Client: My target is the MD-2-related lipid-recognition domain-containing protein from Strigamia maritima. The site is a largely hydrophobic, proline-rich patch of strands and loops.

The target sequence: MASKTFSFFALAIIAVFIHSGHADLQYTDCGSKTGTLEKVDMIPPCVTEVCTLPSGQNVTIKLTFKSNEVAKSVTAVVHGLIGGLPFPFPLPNPNACQDSGLTCPLQASTEYQYHEELPILSSYPKLAVTIKYELVDENKEDIVCVEIPSQIK

The starting design, a helical minibinder of 75 residues: QPVIKVESDEDAEKIAEMIAERFLYGGKKGEPSEYAKKNYSPEEIEEMKREYRESVEELRKNNPETARQLLEALQ

This is the structural model for those sequences.
């Protein structure tokens, strides 16, 4: 009495790639050159693939990065990409060496946390826009470049 | 429905001025906002306005639906 039952249940392990659709901000690195992006945060938190930019309010952008160079100065440059095309946004503080959590000159192989307020003026049109946020050095080269899909509401 | 075509340079310039009003002037005509004037030279502001015009011209040529949506959002 020996039942030889050869049961191969091929468990199709469906690789569920848990995308960061709950607490993590969705971003793309758009050409960080002399630094390495480690984390991007937004306040209020972005909880969707497309971040809401609330009209008439400020949004805080935080960039955690490692500088791979000595950078004497750091300037923040922001564009709104509409249909993939750049529309410059002026900042209340484009000098990232002041009041942004950085101490210039930046040191090589050193981690920094940059923060700044991005005002979403009530005058801004309510449409889909990708925030392109660059920190550039004294040579106009990108330390970091991030793109954040967004909707002004 | 018929597509009414207008001279692209005039339309792009008008749209670029509407964008400058919203982004640079804070919704007020003829004058950069307080922090735009504080943090950017007149030359840098003129460059931003050139970028607005160039981007609008490219949208109208290559993505007219998005250009229309932008124009609707500016009105």
């Amino acid at each position: 009495m020996a039942s030889k039952t050869f049961s191969f249940f091929a468990l199709a392990i469906i690789a569920v790639f848990i995308h960061s659709g709950h607490a993590d901000l969705q971003y793309t690195d758009c050409g960080s050159k002399t630094g390495t992006l480690e984390k991007v945060d937004m306040i209020p938190p972005c909880v969707t693939e497309v971040c809401t930019l609330p009209s008439g309010q400020n949004v805080t952008i935080k960039l955690t990065f490692k500088s791979n160079e000595v950078a004497k100065s750091v300037t923040a440059v922001v564009h709104g990409l509409i249909g993939g095309l750049p529309f410059p946004f002026p900042l209340p503080n484009p000098n990232a060496c002041q009041d942004s959590g950085l101490t210039c000159p930046l040191q090589a192989s050193t981690e920094y946390q940059y923060h700044e307020e991005l005002p979403i003026l009530s005058s801004y049109p309510k449409l889909a826009v990708t925030i392109k946020y660059e920190l550039v050095d004294e040579n106009k080269e990108d330390i970091v470049c991030v793109e954040i899909p967004s909707q002004i509401k | 429905q018929p597509v009414i075509k207008v001279e692209s340079d005039e339309d792009a310039e008008k749209i670029a001025e509407m964008i400058a009003e919203r982004f640079l002037y804070g919704g007020k005509k003829g004058e950069p906002s307080e922090y735009a004037k504080k943090n950017y030279s007149p030359e840098e502001i003129e460059e931003m306005k050139r970028e607005y015009r160039e981007s609008v011209e490219e949208l109208r040529k290559n993505n007219p639906e998005t250009a229309r949506q932008l124009l609707e959002a500016l009105q």

Consultant: All structures and outcomes here come from computation, not experiment. Each trial mutates the template, meaning the best binder so far, and is compared with it.

Client: The first trial is G26L/M48Q. Gly26, in a loop, grazes the target's Leu121 and Ser123, and Met48 in helix 3 rests on its Pro88.

Consultant: This variant is predicted to bind more weakly, so the template stays. Leu26 settles against target Leu121, and Gln48 still meets Pro88. Lost loop flexibility or a more polar neighbour for the proline could be responsible.

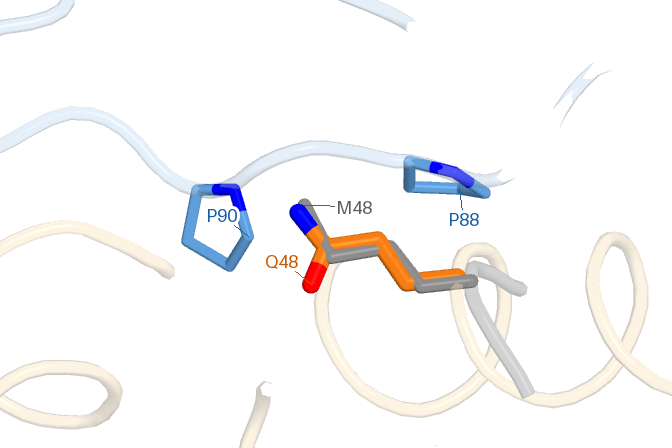
M48Q beside target Pro88 and Pro90, with the old side chain gray, the new one orange and target residues blue. Dashes in these pictures mark polar contacts in a single prediction; the discussion ignores those that don't recur across predictions.

Client: What about I19V/E44Q? Ile19 in helix 1 touches target Phe87, while Glu44 in helix 3 makes no lasting contact.

Consultant: The pair is predicted to bind more tightly and becomes the template. Val19 keeps the Phe87 contact, and Gln44 stays off the target. A smaller side chain may fit the ring better, or removing a charge may help; the contacts don't say which.

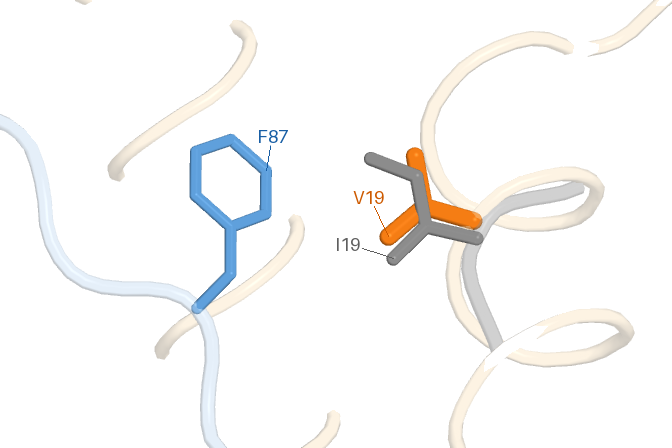
I19V beside target Phe87.

Client: Next is E13K/F23L/E51Q. Glu13 is off the interface. Phe23 in helix 1 lies among target Ile82, Phe87, Phe89, Tyr124 and Pro125, and Glu51 in helix 3 hydrogen-bonds to His79 and touches Pro88.

Consultant: Predicted binding is about the same, and the template stands. Lys13 makes no steady contact, Leu23 keeps only Phe89 and Tyr124, and Gln51 only Pro88. The binder's Tyr35 gains a hydrogen bond to Tyr124, which may offset the losses.

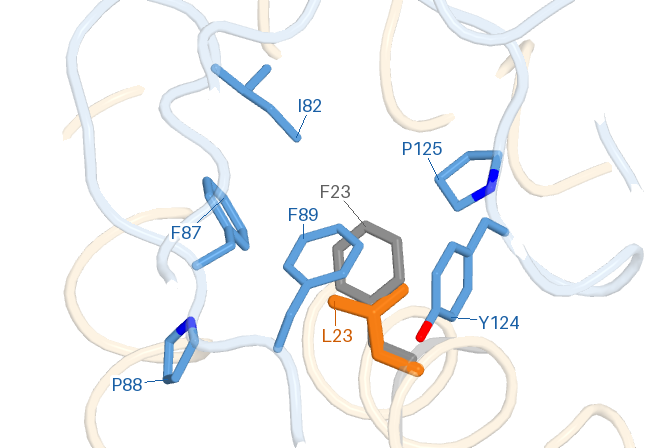
F23L with target Ile82, Phe87, Phe89, Tyr124 and Pro125.

Client: And Y35F/E51Q/E58K? Tyr35 in helix 2 covers target Pro90, Leu91 and Pro92. In helix 3, Glu51 meets His79 and Pro88, and Glu58 leans on Leu85.

Consultant: It is predicted to bind about as tightly, so nothing is kept. Phe35 adds target Pro119 and Leu121, Gln51 retains its contacts, including the His79 hydrogen bond, and Lys58 still touches Leu85. That contact probably uses the side chain's carbon stem, whatever the charge.

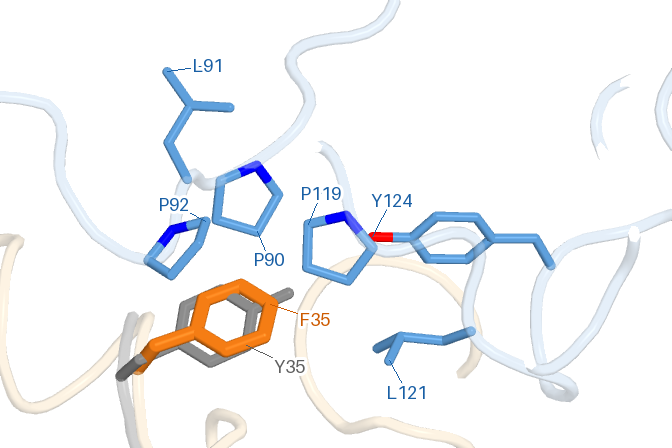
Y35F with target Pro90, Leu91, Pro92, Pro119 and Leu121.

Client: How does F23I/L70Y/A73K fare? Phe23 sits among the target's aromatic rings. In helix 4, Leu70 touches target Phe87 and Leu127, and Ala73 touches Pro125 and Leu127.

Consultant: It is predicted to bind far more weakly and is dropped. Ile23 meets target Phe89, Pro90 and Tyr124, Tyr70 trades Phe87 for Ile82, and Lys73 only skims Pro125 and Lys126. The binder's Leu59 also leaves Phe87, its Ala36 leaves Pro90, and its Asn39 loses a hydrogen bond to Leu91. Bulk and charge on helix 4 may unsettle the whole fit.

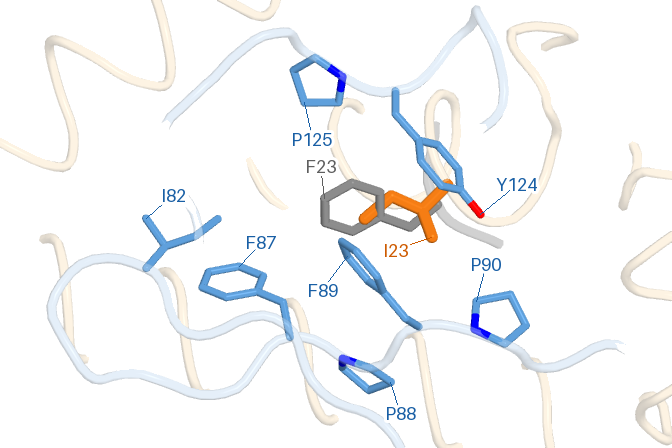
F23I with target Ile82, Phe87, Phe89, Pro90 and Tyr124.

Client: Then F23L/E58K, changing the ring in that aromatic cluster and the glutamate on target Leu85?

Consultant: Predicted binding hardly moves, and the template is unchanged. Leu23 again holds Phe89 and Tyr124, and Lys58 keeps Leu85. Leucine seems to supply enough hydrophobic surface here.

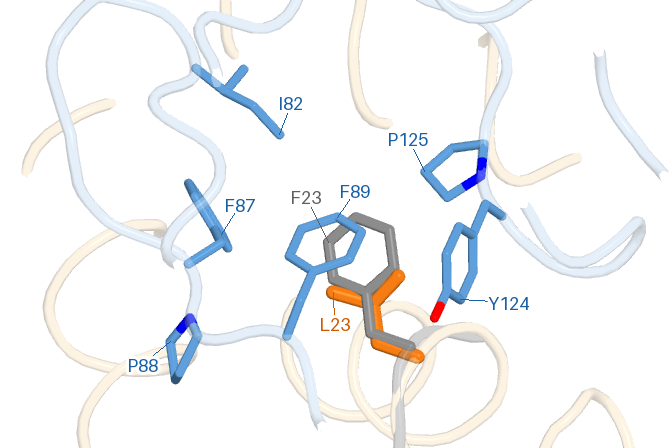
F23L with target Phe87, Phe89 and Tyr124.

Client: What of G26I/Y35D/A73L? Gly26 brushes target Ser123, Tyr35 covers Pro90 through Pro92, and Ala73 meets Pro125 and Leu127.

Consultant: This design is predicted to bind much more weakly and is set aside. Ile26 reaches target Leu121 and Leu73 keeps its partners, but Asp35 has no stable contact, and binder Ala36 leaves Pro90. A short, charged side chain probably suits the prolines poorly, though the glycine replacement could also contribute.

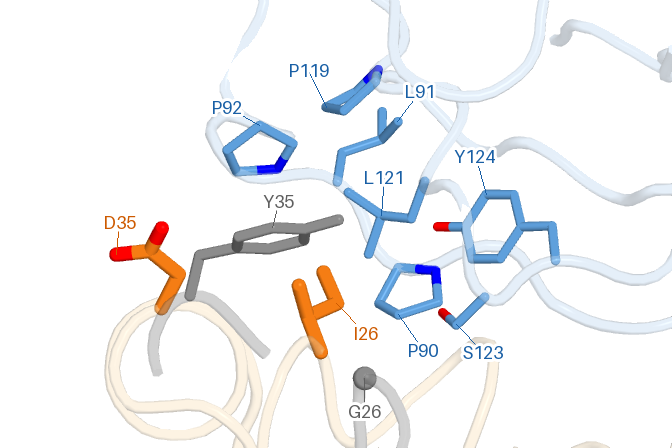
Y35D and G26I with target Pro90, Leu91, Pro92, Leu121 and Ser123.

Client: Now F23L/A36V/E51Q. Phe23 is in the aromatic cluster, Ala36 in helix 2 touches target Pro90, and Glu51 meets His79 and Pro88.

Consultant: Together they give a design predicted to bind more tightly, which becomes the template. Leu23 holds target Phe89 and Tyr124, Val36 Pro90, and Gln51 just Pro88. Binder Tyr35 gains the Tyr124 hydrogen bond, while Asn39 loses its bond to Leu91 and Ala73 leaves Leu127. Since F23L/E51Q was neutral alongside E13K, valine covering Pro90 more fully is a plausible cause, though it is never tried alone.

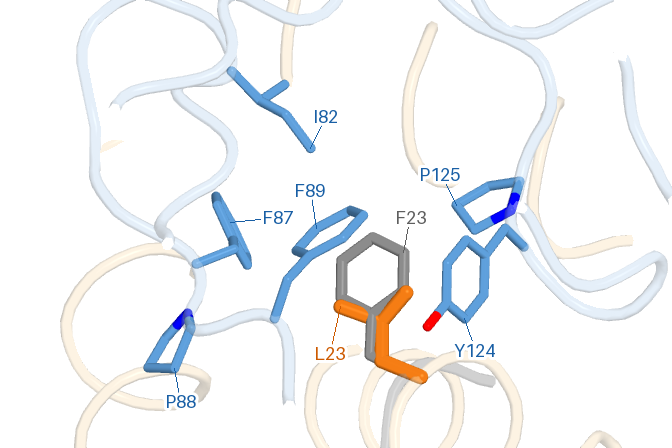
F23L with target Ile82, Phe87, Phe89 and Tyr124.

Client: What happens with R22Q/L23R/V56Y? Arg22 in helix 1 hydrogen-bonds to target Ser123, Leu23 touches Phe89 and Tyr124, and Val56 in helix 3 rests on Phe87.

Consultant: The result is predicted to bind far more weakly, so the template stays. Gln22 and Tyr56 scarcely reach their partners, Arg23 trades Phe89 for target Pro125, and binder Val19 loses Phe87. A charge among the rings, crowding near Phe87 and the missing Ser123 bonds are all possible costs.

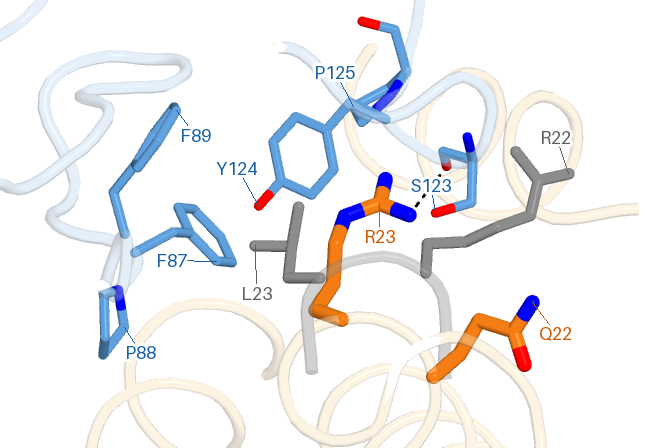
L23R and R22Q with target Phe89, Ser123, Tyr124 and Pro125.

Client: And Y35N/Y52Q? Tyr35 covers target Pro90 through Pro92 and bonds to Tyr124. Tyr52 in helix 3 lies against Phe87 and Pro88, hydrogen-bonding to the latter's backbone.

Consultant: The pair is predicted to bind more weakly and isn't kept. Asn35 only grazes Leu91 and Pro92, while Gln52 keeps its neighbours without the hydrogen bond. Binder Leu23 shifts from Phe89 to Phe87. Polar amides probably cover this nonpolar stretch poorly.

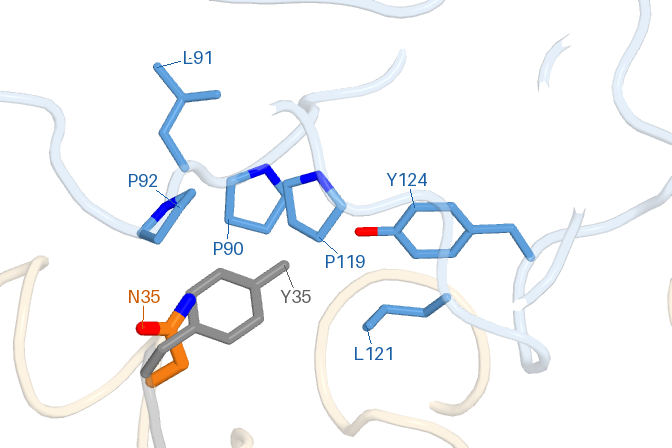
Y35N with target Pro90, Leu91, Pro92 and Tyr124.

Client: How about R22Y/L23W? Arg22 bonds to target Ser123, and Leu23 sits against Phe89 and Tyr124.

Consultant: That one is predicted to bind much more weakly and is discarded. Tyr22 keeps its main-chain hydrogen bond to Ser123 but lacks arginine's side-chain bond. Trp23 spreads onto target Gly80, Phe87, Pro88 and Pro125 as well. Wider contact need not mean a better fit: tryptophan may crowd the site, or the lost bond may matter more.

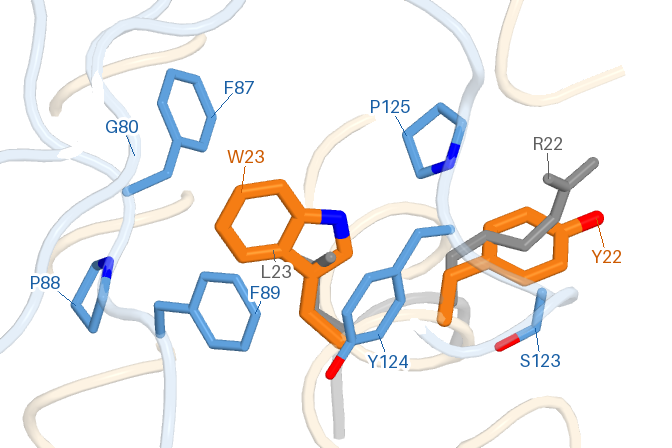
L23W and R22Y with target Gly80, Phe87, Phe89, Ser123 and Tyr124.

Client: Next comes V19I/L70K. Both old residues touch target Phe87, and Leu70 also meets Leu127.

Consultant: It is predicted to bind far more weakly, leaving the template in place. Ile19 keeps Phe87, but Lys70 turns to target Ile82 and Gly83, and binder Leu74 takes up its former partners. Hydrogen bonds from the binder's Arg22 and Tyr35 side chains disappear. Ile19 was accommodated in the starting design, so lysine on a hydrophobic patch is the likelier main cost, though it isn't isolated.

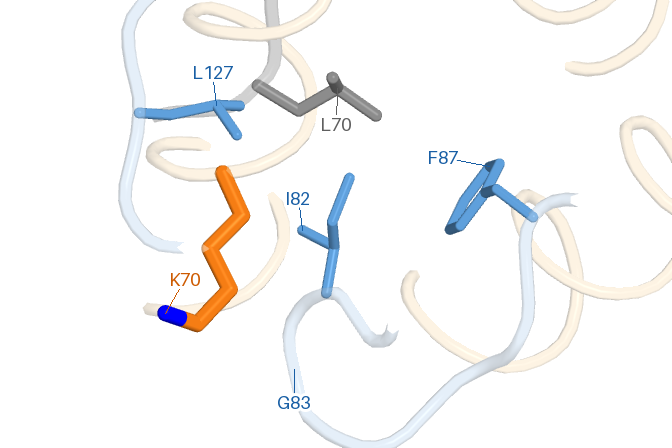
L70K with target Ile82, Gly83, Phe87 and Leu127.

Client: What about Y35I/Y52I? These tyrosines cover target Pro90 through Pro92, and Phe87 and Pro88, respectively, and each makes a hydrogen bond.

Consultant: Predicted binding is essentially level, so the template remains. Ile35 touches target Pro90, Leu91 and Pro119, and Ile52 only Pro88, with neither bond retained. Set beside the amide pair, this suggests hydrophobic character matters more than the hydroxyls.

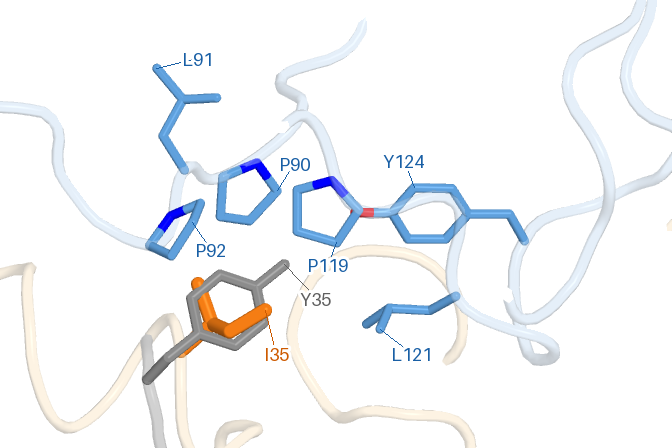
Y35I with target Pro90, Leu91, Pro92 and Pro119.

Client: And L23M/G27A? Leu23 meets target Phe89 and Tyr124, and the binder's loop residue Gly27 brushes Ser123.

Consultant: This variant is predicted to bind about as tightly and isn't adopted. Met23 keeps the same partners, and Ala27 has no lasting contact. Flexible, similarly sized methionine seems a fair substitute for leucine.

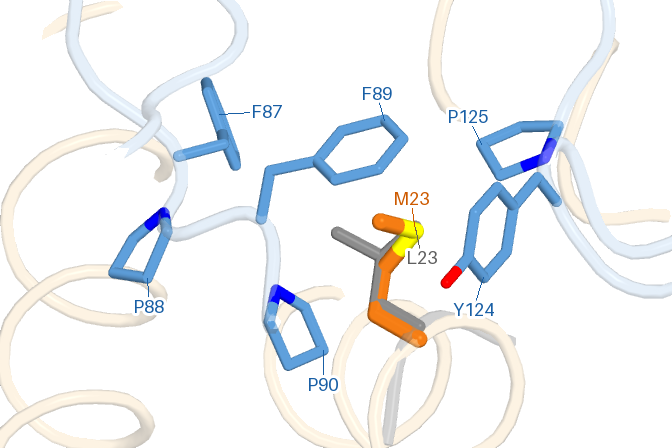
L23M with target Phe89 and Tyr124.

Client: Then R22K/L23A/L24Q, all in helix 1? Arg22 bonds to target Ser123, Leu23 touches Phe89 and Tyr124, and Leu24 rests on Pro90.

Consultant: With these mutations the design is predicted to bind far more weakly, and none is kept. Lys22 and Ala23 hardly reach the target. Gln24 keeps Pro90 and bonds to the target's Pro88 backbone, while binder Tyr52 loses its own bond there. Alanine probably leaves a gap, and lysine may not reproduce arginine's bonding geometry.

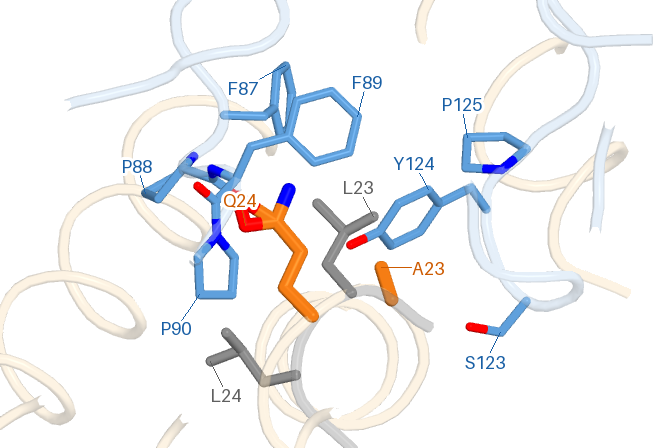
L23A and L24Q with target Pro88, Phe89, Pro90 and Tyr124.

Client: What does Y35W/S55I do? Tyr35 covers target Pro90 through Pro92 and bonds to Tyr124. Ser55 in helix 3 bonds to the Pro86 backbone and touches Phe87.

Consultant: There is little change in predicted binding, and the template holds. Trp35 adds target Leu121, and Ile55 lies against Leu85, Pro86 and Phe87. The extra nonpolar contact may balance the lost hydrogen bonds and helix 4's reduced contact with Pro125 and Leu127.

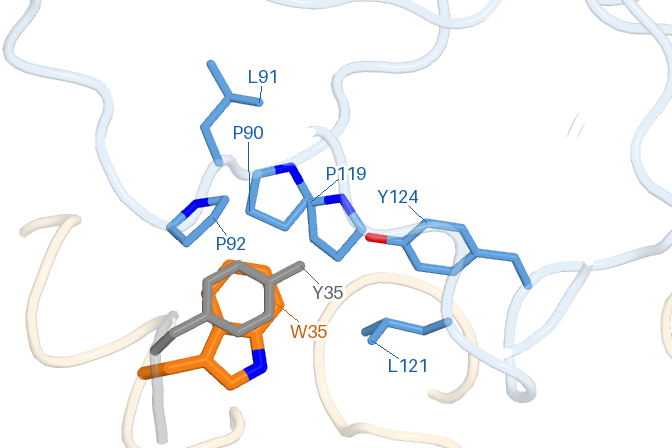
Y35W with target Pro90, Leu91, Pro92 and Leu121.

Client: Which design is best overall?

Consultant: The one carrying I19V/F23L/A36V/E44Q/E51Q. It is predicted to bind more tightly than the start, and its interface is modelled with confidence.

Its sequence: QPVIKVESDEDAEKIAEMVAERLLYGGKKGEPSEYVKKNYSPEQIEEMKRQYRESVEELRKNNPETARQLLEALQ

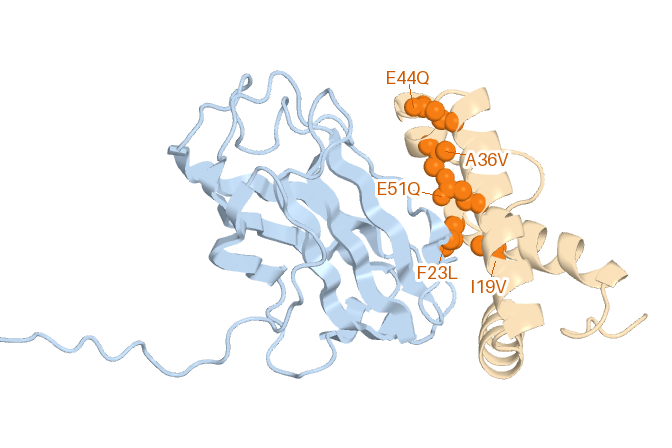
The final complex, with the target pale blue, the binder pale orange and side chains that differ from the start as orange spheres.

Client: So what does this target want from a binder?

Consultant: The predictions favor well-fitted hydrophobic cover. The binder's Val19, Tyr52, Val56, Leu59 and Leu70 surround target Phe87, and its Leu24, Tyr35, Val36 and Tyr40 cover Pro90. Binder position 23, facing Phe89 and Tyr124, suits leucine, methionine or phenylalanine, and position 35 accepts an aromatic residue or isoleucine. The predictions also favor keeping Arg22 bonded to target Ser123, while binder position 51 takes glutamate or glutamine and 58 either charge.

Because the mutations came in groups, the warnings are less certain. The predictions disfavor designs with short polar residues at binder position 35, with alanine, arginine, isoleucine or tryptophan at 23, or with bulky replacements for Gly26. Around target Phe87, they argue against tyrosine at binder position 56 or 70 and lysine at 70, and for compact nonpolar side chains at both.